# A nanobody against an Arthrobacter primase/NTPase domain protein

The target was a DNA primase/nucleoside triphosphatase C-terminal domain-containing protein from an unclassified Arthrobacter.

Target sequence: MSAPNHRQFLSECLERVPAKQPGLSDDELYGLYLSWCLLNARKPGPIASLWAAVRQEGYLQQHRGGRTEWPDLCMTGPAAVDYILASRPSLL

Starting nanobody, numbered sequentially rather than by an antibody scheme: QLQLVESGGGLVQAGGSLRLSCTASGSAYPMGWFRQGPGKEREFVAYIRYNDGSTYYADSVKGRFTISRDNAKNTLYLQMNSLKSEDTAVYYCAALPGSFYDSAVWGKGTRVTVSS

The predicted pose of the binder on its target:
């Protein structure tokens, strides 16, 4: 059940880009996954399953300030739009 | 620290055209356009995918607006044609997260007013 969700999430919501600093954080990646699940009426799987799926893809992984980042990933797709709108500063 | 600056807003008559620009102080991708009309919540307008340049539009602007990007200049464009009064809004450029830990990066906005 969860493996097909992770593959679809990765293909729809992430794209590989030239490595940059700071990279996509694990909090951002997880938030994006939750947004994707909501938009597709799916229950989120265990967070460890998500990390296993991400690791299988061979993305560049770095640790910065006690956090995991992926410098060569960025968000895309409708879930990324939803995530951005939900995270905007409250004063806007 | 990444900064985004929008320009090109103004007053235009219905049926007219405007071209918005958003210049980033560094590499930012993906970037997109959003807007907030009077008394409305902020809504998505358009974005462009980094790798293949695929474009995505809100239904309300399809066929009238065109997003494009000049990666060498770190500049995002929005060509707005056949403008309607309902397009009146403050238009914002945003960089989608991937460069910044806690939040999206937003520009200050540029105002577009469409008059009859």
């Amino acid at each position: 059940m969860s493996a097909p969700n992770h593959r679809q999430f990765l293909s729809e919501c992430l794209e590989r880009v030239p490595a940059k600093q700071p990279g996509l954080s694990d909090d951002e990646l997880y938030g994006l996954y939750l947004s994707w699940c909501l938009l597709n009426a799916r229950k989120p799987g265990p967070i460890a399953s998500l990390w296993a799926a991400v690791r299988q893809e061979g993305y560049l992984q770095q640790h910065r300030g006690g956090r995991t980042e992926w410098p060569d990933l960025c968000m895309t797709g409708p879930a990324a739009v939803d995530y951005i709108l939900a995270s905007r500063p409250s004063l806007l | 620290q990444l900064q985004l600056v929008e320009s090109g807003g103004g007053l235009v008559q219905a049926g007219g055209s405007l071209r918005l620009s958003c210049t980033a102080s560094g590499s930012a991708y993906p970037m997109g356009w959003f807007r907030q009309g009077p008394g409305k919540e902020r809504e998505f307008v358009a974005y462009i995918r980094y790798n293949d340049g695929s474009t995505y539009y809100a239904d309300s602007v399809k066929g009238r607006f065109t997003i494009s990007r000049d990666n060498a200049k770190n500049t995002l464009y929005l060509q707005m044609n056949s403008l309607k009064s309902e397009d009146t809004a403050v238009y914002y450029c945003a960089a989608l997260p991937g460069s910044f830990y806690d939040s999206a990066v937003w520009g200050k906005g540029t105002r577009v007013t469409v008059s009859s």

All structures and changes in binding were computed predictions, not measurements.

## The long binding loop and its neighbours

Trial 1 made the nanobody substitution Phe100→Gly, and predicted affinity was higher. Phe100 had only grazed target Glu28, while glycine lay lightly against the target loop at Lys20, Gln21 and Pro22. Binder Trp106 also gained packing on target Pro89. Losing a large, little-used side chain may have let the binder loop settle more comfortably. This variant became the parent sequence.

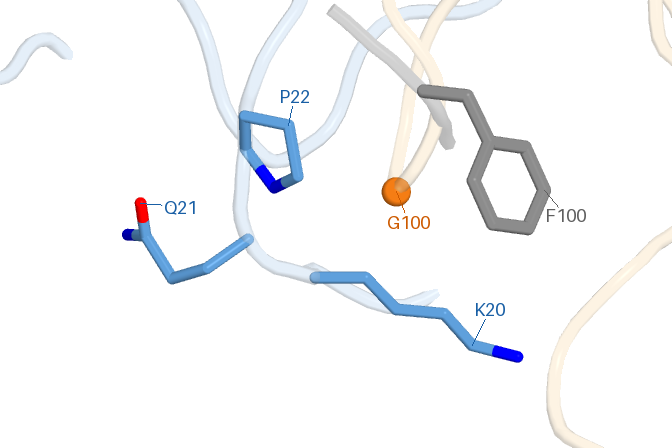
Phe100→Gly near target Lys20, Gln21 and Pro22, with the old binder laid onto the new pose, the old side chain gray, the new residue orange and target residues blue. Each close-up shows one of several predicted models, with close polar atoms joined by dashes; the text counts only contacts that most of the models share.

In trial 2, Ser99→Gln left predicted affinity essentially unchanged. Serine had brushed target Lys20 and Pro22 through Leu24, and glutamine found no lasting contact. The position apparently contributed little in this background, and Ser99 stayed.

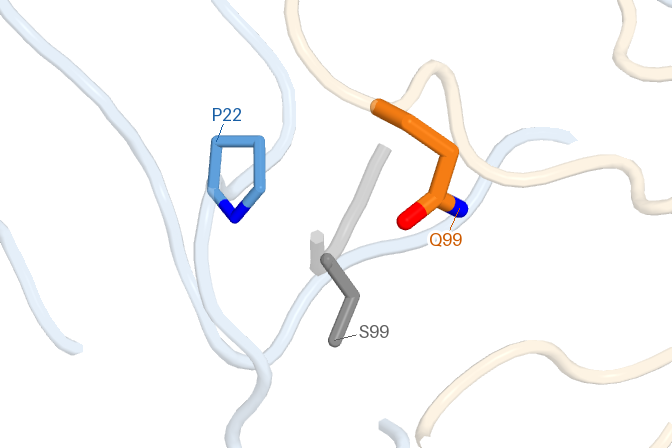
Ser99→Gln near target Pro22, with the old binder laid onto the new pose.

With Leu96→Phe, trial 3 was predicted to bind more tightly. Leucine had packed only against target Ile84, whereas phenylalanine also reached Met75, Thr76, Ala80 and Val81. Binder Pro30 gained contact with target Cys74. The broad ring probably covered this largely nonpolar patch more fully, and Phe96 joined Gly100 in the parent sequence.

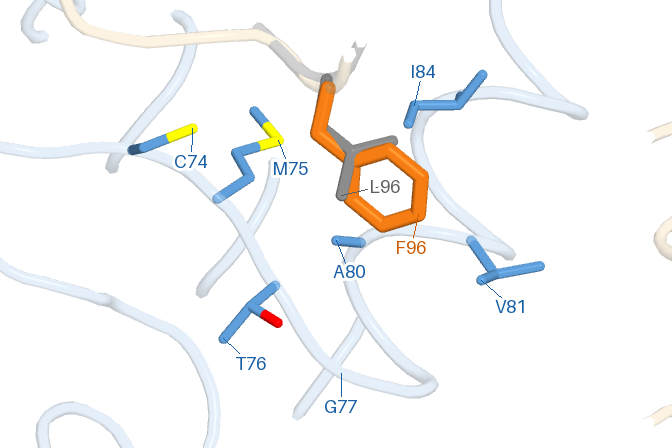
Leu96→Phe among target Met75, Thr76, Ala80, Val81 and Ile84.

Trial 4 combined Tyr47→Arg/Phe96→His/Gly98→Arg and was predicted to bind far worse. Arg47 still touched target Gly77 but lacked tyrosine's hydrogen bond to its backbone and the packing on Val81. His96 met target Cys74 instead of the nonpolar patch. Where Gly98 had made only light contact, arginine hydrogen-bonded to the target backbone at Lys20, Pro22, Pro71 and Leu73. These new bonds apparently did not repay the losses, though no single substitution could be blamed. None was kept.

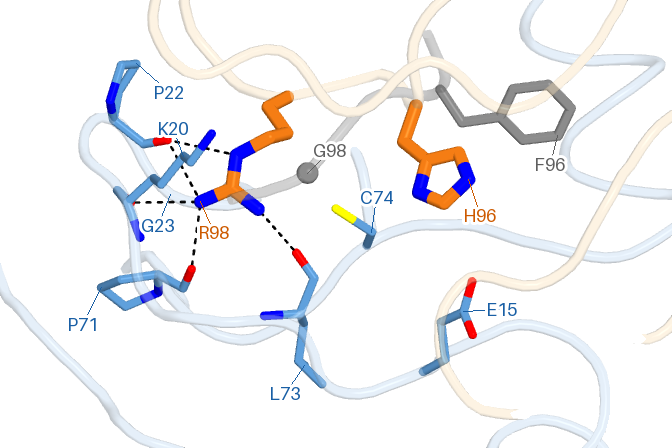
Gly98→Arg and Phe96→His with target Lys20, Pro22, Pro71, Leu73 and Cys74.

Trial 5, Phe96→Ser, was predicted to bind about as well as the parent sequence. The nanobody shifted, and serine traded the ring's broad packing for contact with target Cys74 and a hydrogen bond to the Met75 backbone. Binder Met31 reached target Ile84, and binder Ser27 and Gly100 gained hydrogen bonds, while Tyr47 lost its bond to target Gly77. The rearrangement may have compensated for the missing ring. Phe96 was retained.

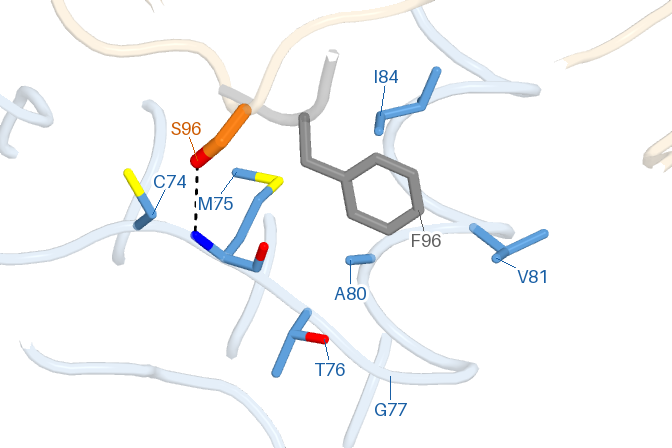
Phe96→Ser beside target Cys74, Met75, Val81 and Ile84.

## The target's Glu15 strand and adjoining loop

Predicted affinity was much lower in trial 6, Arg49→Gly/Tyr101→Ile/Ser103→Met. Arg49 had packed against target Glu15 and formed a salt bridge with it, which glycine could not do. Ile101 lost tyrosine's faint contact with target Pro22, and Met103 lost the backbone hydrogen bond to target Glu28. The missing charge pair was a plausible cause, but this trial did not isolate it. The parent sequence stood.

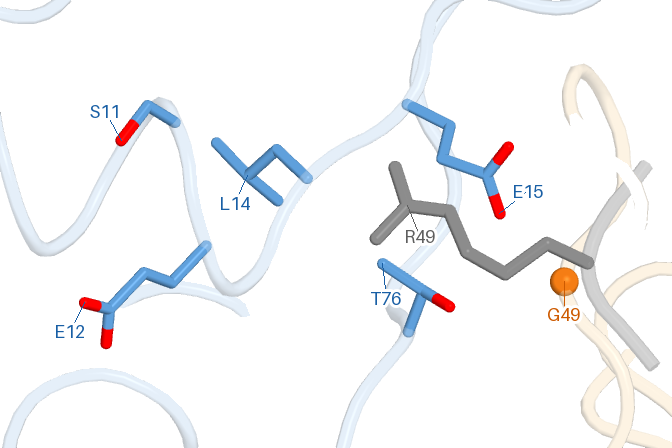
Arg49→Gly with target Glu15, Thr76 and nearby residues.

Trial 7 introduced Tyr29→Thr/Asn51→Leu/Gly98→Ser and was predicted to bind far more weakly. In the parent sequence, Tyr29 rested on target Val17, Lys20 and Cys74, Asn51 hydrogen-bonded to target Glu15 and the Arg16 backbone, and Gly98 made only glancing contacts. The variant could not be placed reliably on the target, so its contacts were unknown. Losing the aromatic ring or the polar amide may have mattered, and the variant was dropped.

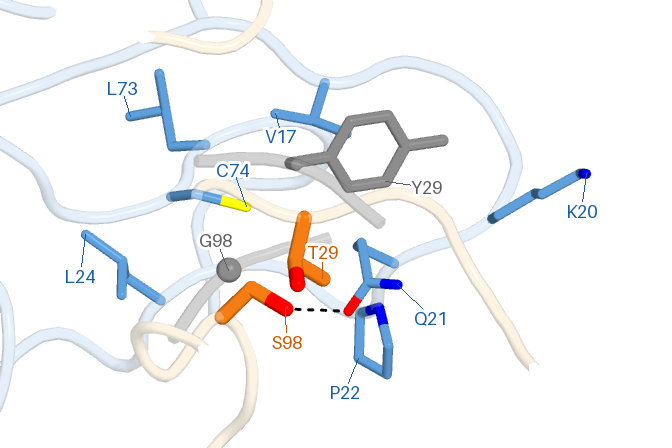
Gly98→Ser and Tyr29→Thr with target Val17, Lys20, Pro22, Leu24 and Cys74.

Gly98→Ile alone, in trial 8, lowered predicted affinity. Glycine had skimmed target Pro22, Leu24, Leu73 and Cys74, while isoleucine packed against Gly23 and made a backbone hydrogen bond with Leu24. Binder Ser99 and Gly100 gained contacts too, although Asn51 lost a hydrogen bond to target Glu15. The contacts did not clearly explain the result, though a branched side chain may have strained the loop. Gly98 stayed.

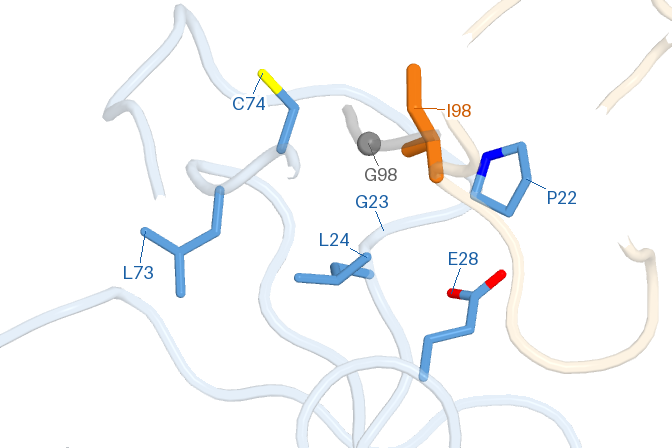
Gly98→Ile beside target Pro22, Gly23, Leu24, Leu73 and Cys74.

Trial 9 tested Arg49→Tyr, which was predicted to bind worse. Tyrosine packed against target Glu15 and Thr76 but could not form the salt bridge. Binder Tyr56 gained contact with target Pro78, while binder Tyr29 lost target Val17. Packing seemed a poor replacement for a positive charge opposite the glutamate, and Arg49 was kept.

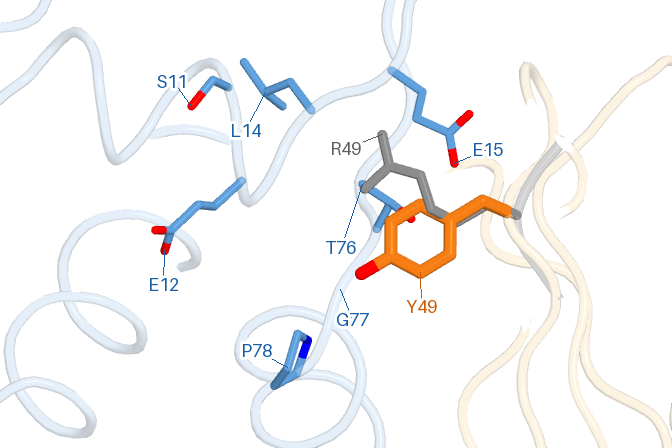
Arg49→Tyr with target Glu15, Thr76 and Pro78.

## Around target Gly77, Val17 and Met75

In trial 10, Tyr47→Lys was predicted to bind much more weakly. Lysine hydrogen-bonded to target Thr76 but gave up tyrosine's bond to the Gly77 backbone and its packing on Gly77 and Val81. Binder Pro30 also lost target Cys74. A flexible, charged chain probably suited this surface less than a flat ring tipped with a hydroxyl. Tyr47 remained.

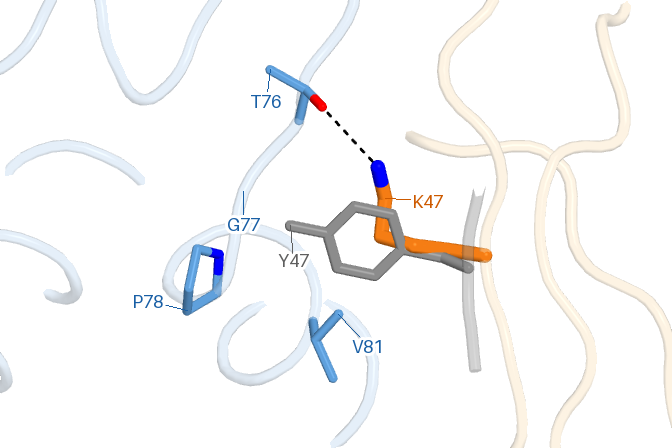
Tyr47→Lys beside target Thr76, Gly77, Pro78 and Val81.

Tyr29→Leu/Arg49→Gln/Tyr50→Lys gave far lower predicted affinity in trial 11. No dependable binding arrangement emerged, so only the old contacts could guide interpretation. The substitutions removed the charge paired with target Glu15, along with the aromatic rings lying on target Val17 and its neighbours. Any of these losses could have contributed, and the parent sequence was unchanged.

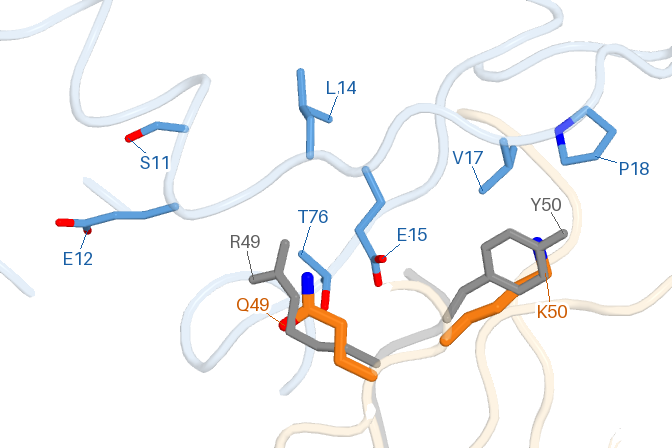
Arg49→Gln and Tyr50→Lys near target Glu15, Val17 and Pro18, with the variant laid onto the earlier design's pose.

Trial 12, Tyr29→His/Phe96→Leu/Pro97→Leu, was predicted to bind worse. The nanobody moved, and His29 met target Pro18 instead of tyrosine's former partners. Leu96 only grazed target Cys74 and Met75. Pro97 had packed against target Met75 and Ile84 and made a backbone hydrogen bond with Met75, whereas Leu97 made only loose contacts. A poorer fit on the nonpolar patch was one possible reason, though the effects could not be separated. The variant was set aside.

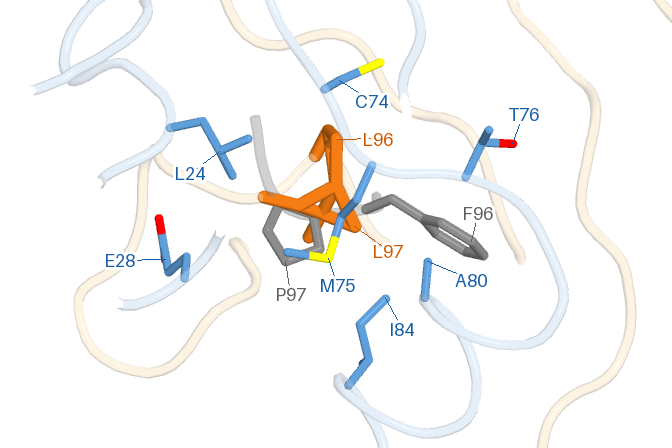
Pro97→Leu and Phe96→Leu with target Leu24, Cys74, Met75 and Ile84.

## Polar contacts across the interface

Trial 13 combined Tyr50→His/Tyr101→Ser/Ser103→Gly and was predicted to bind better. His50 kept the backbone hydrogen bond to target Glu15 and the packing on Val17, but not on Pro18. Ser101 lightly touched target Pro22, as tyrosine had, and also Gly23. Gly103 preserved the backbone bond to target Glu28. Binder Asn51 lost its bond to target Arg16, and binder Trp106 lost target Pro89, so the contacts did not explain the gain. All three substitutions entered the parent sequence, with no way to credit one alone.

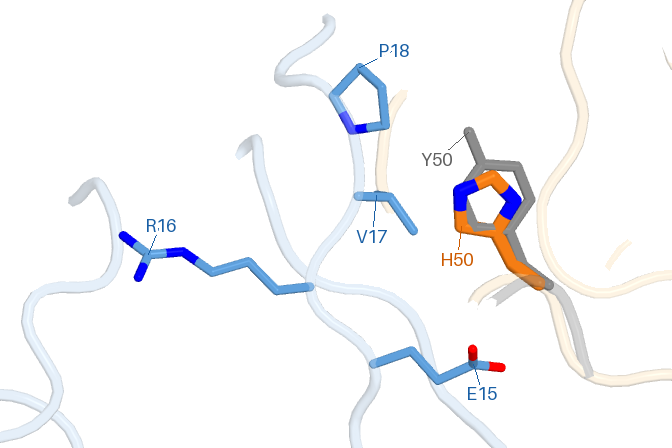
Tyr50→His beside target Glu15, Arg16, Val17 and Pro18.

Trial 14 made Arg49→Tyr in this new parent sequence, and predicted affinity was much lower. Tyrosine packed against target Thr76 and this time lost the packing on Glu15 as well as the salt bridge. Binder Asn51 also lost a hydrogen bond to that glutamate, while contacts were exchanged around binder positions 27 to 31. The wider disruption at Glu15 may explain why the penalty exceeded that of trial 9. Arg49 stayed.

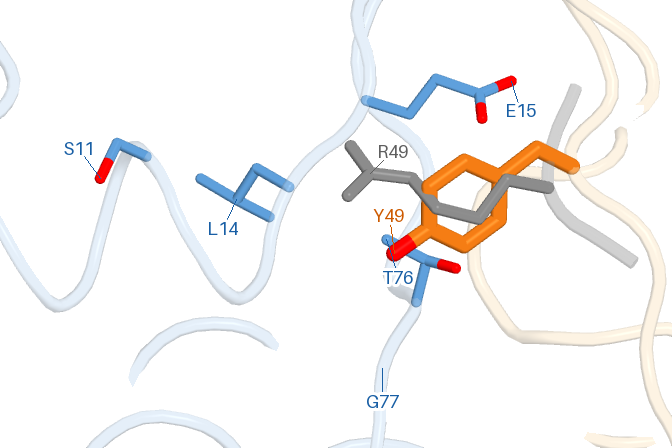
Arg49→Tyr with target Glu15, Thr76 and Gly77.

With Gly100→Asn, trial 15 was predicted to bind more weakly. In this parent sequence, Gly100 made backbone-to-backbone hydrogen bonds with target Lys20 and Pro22, whereas asparagine merely brushed that loop. Together with trial 1, this suggested that glycine's small size or flexibility allowed a closer approach. Gly100 was retained.

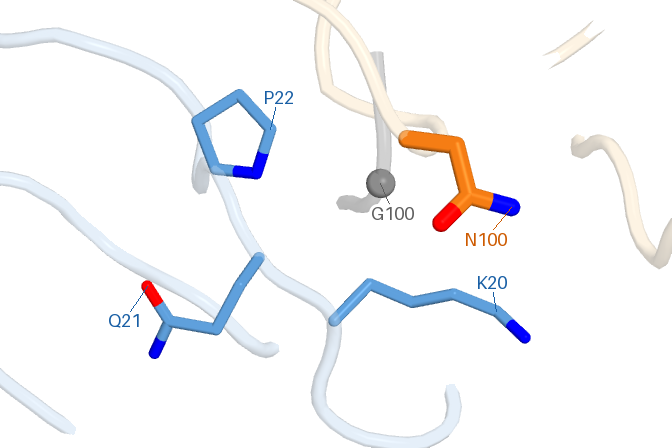
Gly100→Asn near target Lys20, Gln21 and Pro22.

Tyr47→Arg alone, in trial 16, was predicted to bind worse. As in trial 4, arginine touched target Gly77 without hydrogen-bonding to its backbone or packing on Val81. Among other changes, binder Phe96 lost target Thr76 and Val81. Like lysine, arginine seemed unable to reproduce tyrosine's combination of ring and hydroxyl, and it was not kept.

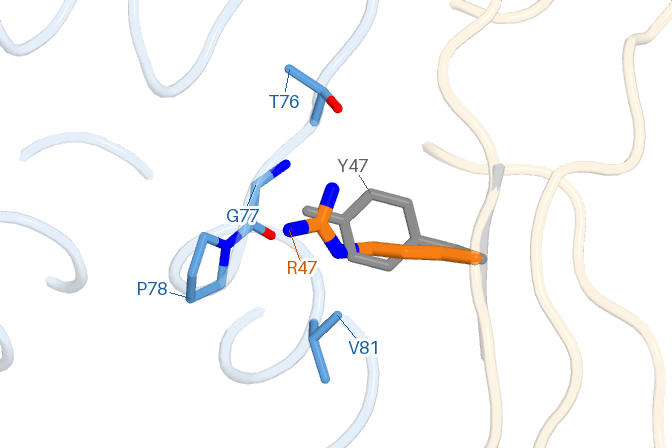
Tyr47→Arg beside target Thr76, Gly77, Pro78 and Val81.

## The whole interface

The best design came from trial 13 and carried Leu96→Phe/Phe100→Gly together with Tyr50→His/Tyr101→Ser/Ser103→Gly. It was predicted to bind far better than the starting nanobody, and its interface was modelled with confidence.

Final sequence: QLQLVESGGGLVQAGGSLRLSCTASGSAYPMGWFRQGPGKEREFVAYIRHNDGSTYYADSVKGRFTISRDNAKNTLYLQMNSLKSEDTAVYYCAAFPGSGSDGAVWGKGTRVTVSS

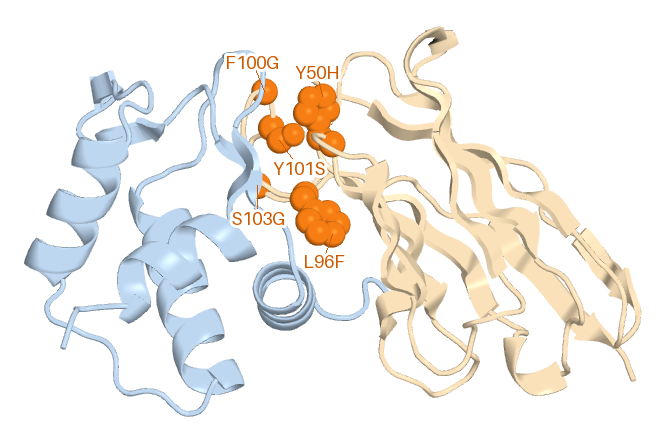
The final complex, with the target pale blue, the binder pale orange and side chains that differ from the start as orange spheres.

The predictions favored a binder that covered the target's nonpolar surface from Met75 to Leu85. Tyr47 supplied a ring against target Gly77 and Val81 and a hydrogen bond to the Gly77 backbone. Phe96 and Pro97 lay on target Met75 and Ile84, with binder Phe34, Arg42, Phe44, Ala104 and Trp106 packing along the same target helix. Phenylalanine outperformed leucine at position 96, although serine matched it in a shifted pose.

At target Glu15, the predictions favored positively charged Arg49, flanked by hydrogen bonds from Asn51 and the His50 backbone. The rings of binder Tyr29 and His50 covered target Val17, though positions 29, 50, 51 and 97 were changed only in combinations. Beside the target's Lys20 to Leu24 loop, glycine was favored at binder positions 98 and 100.

The substitutions to avoid, by these predictions, were lysine or arginine at binder position 47, loss of the positive charge at 49, and bulkier residues at 98 or 100, even where they added contacts.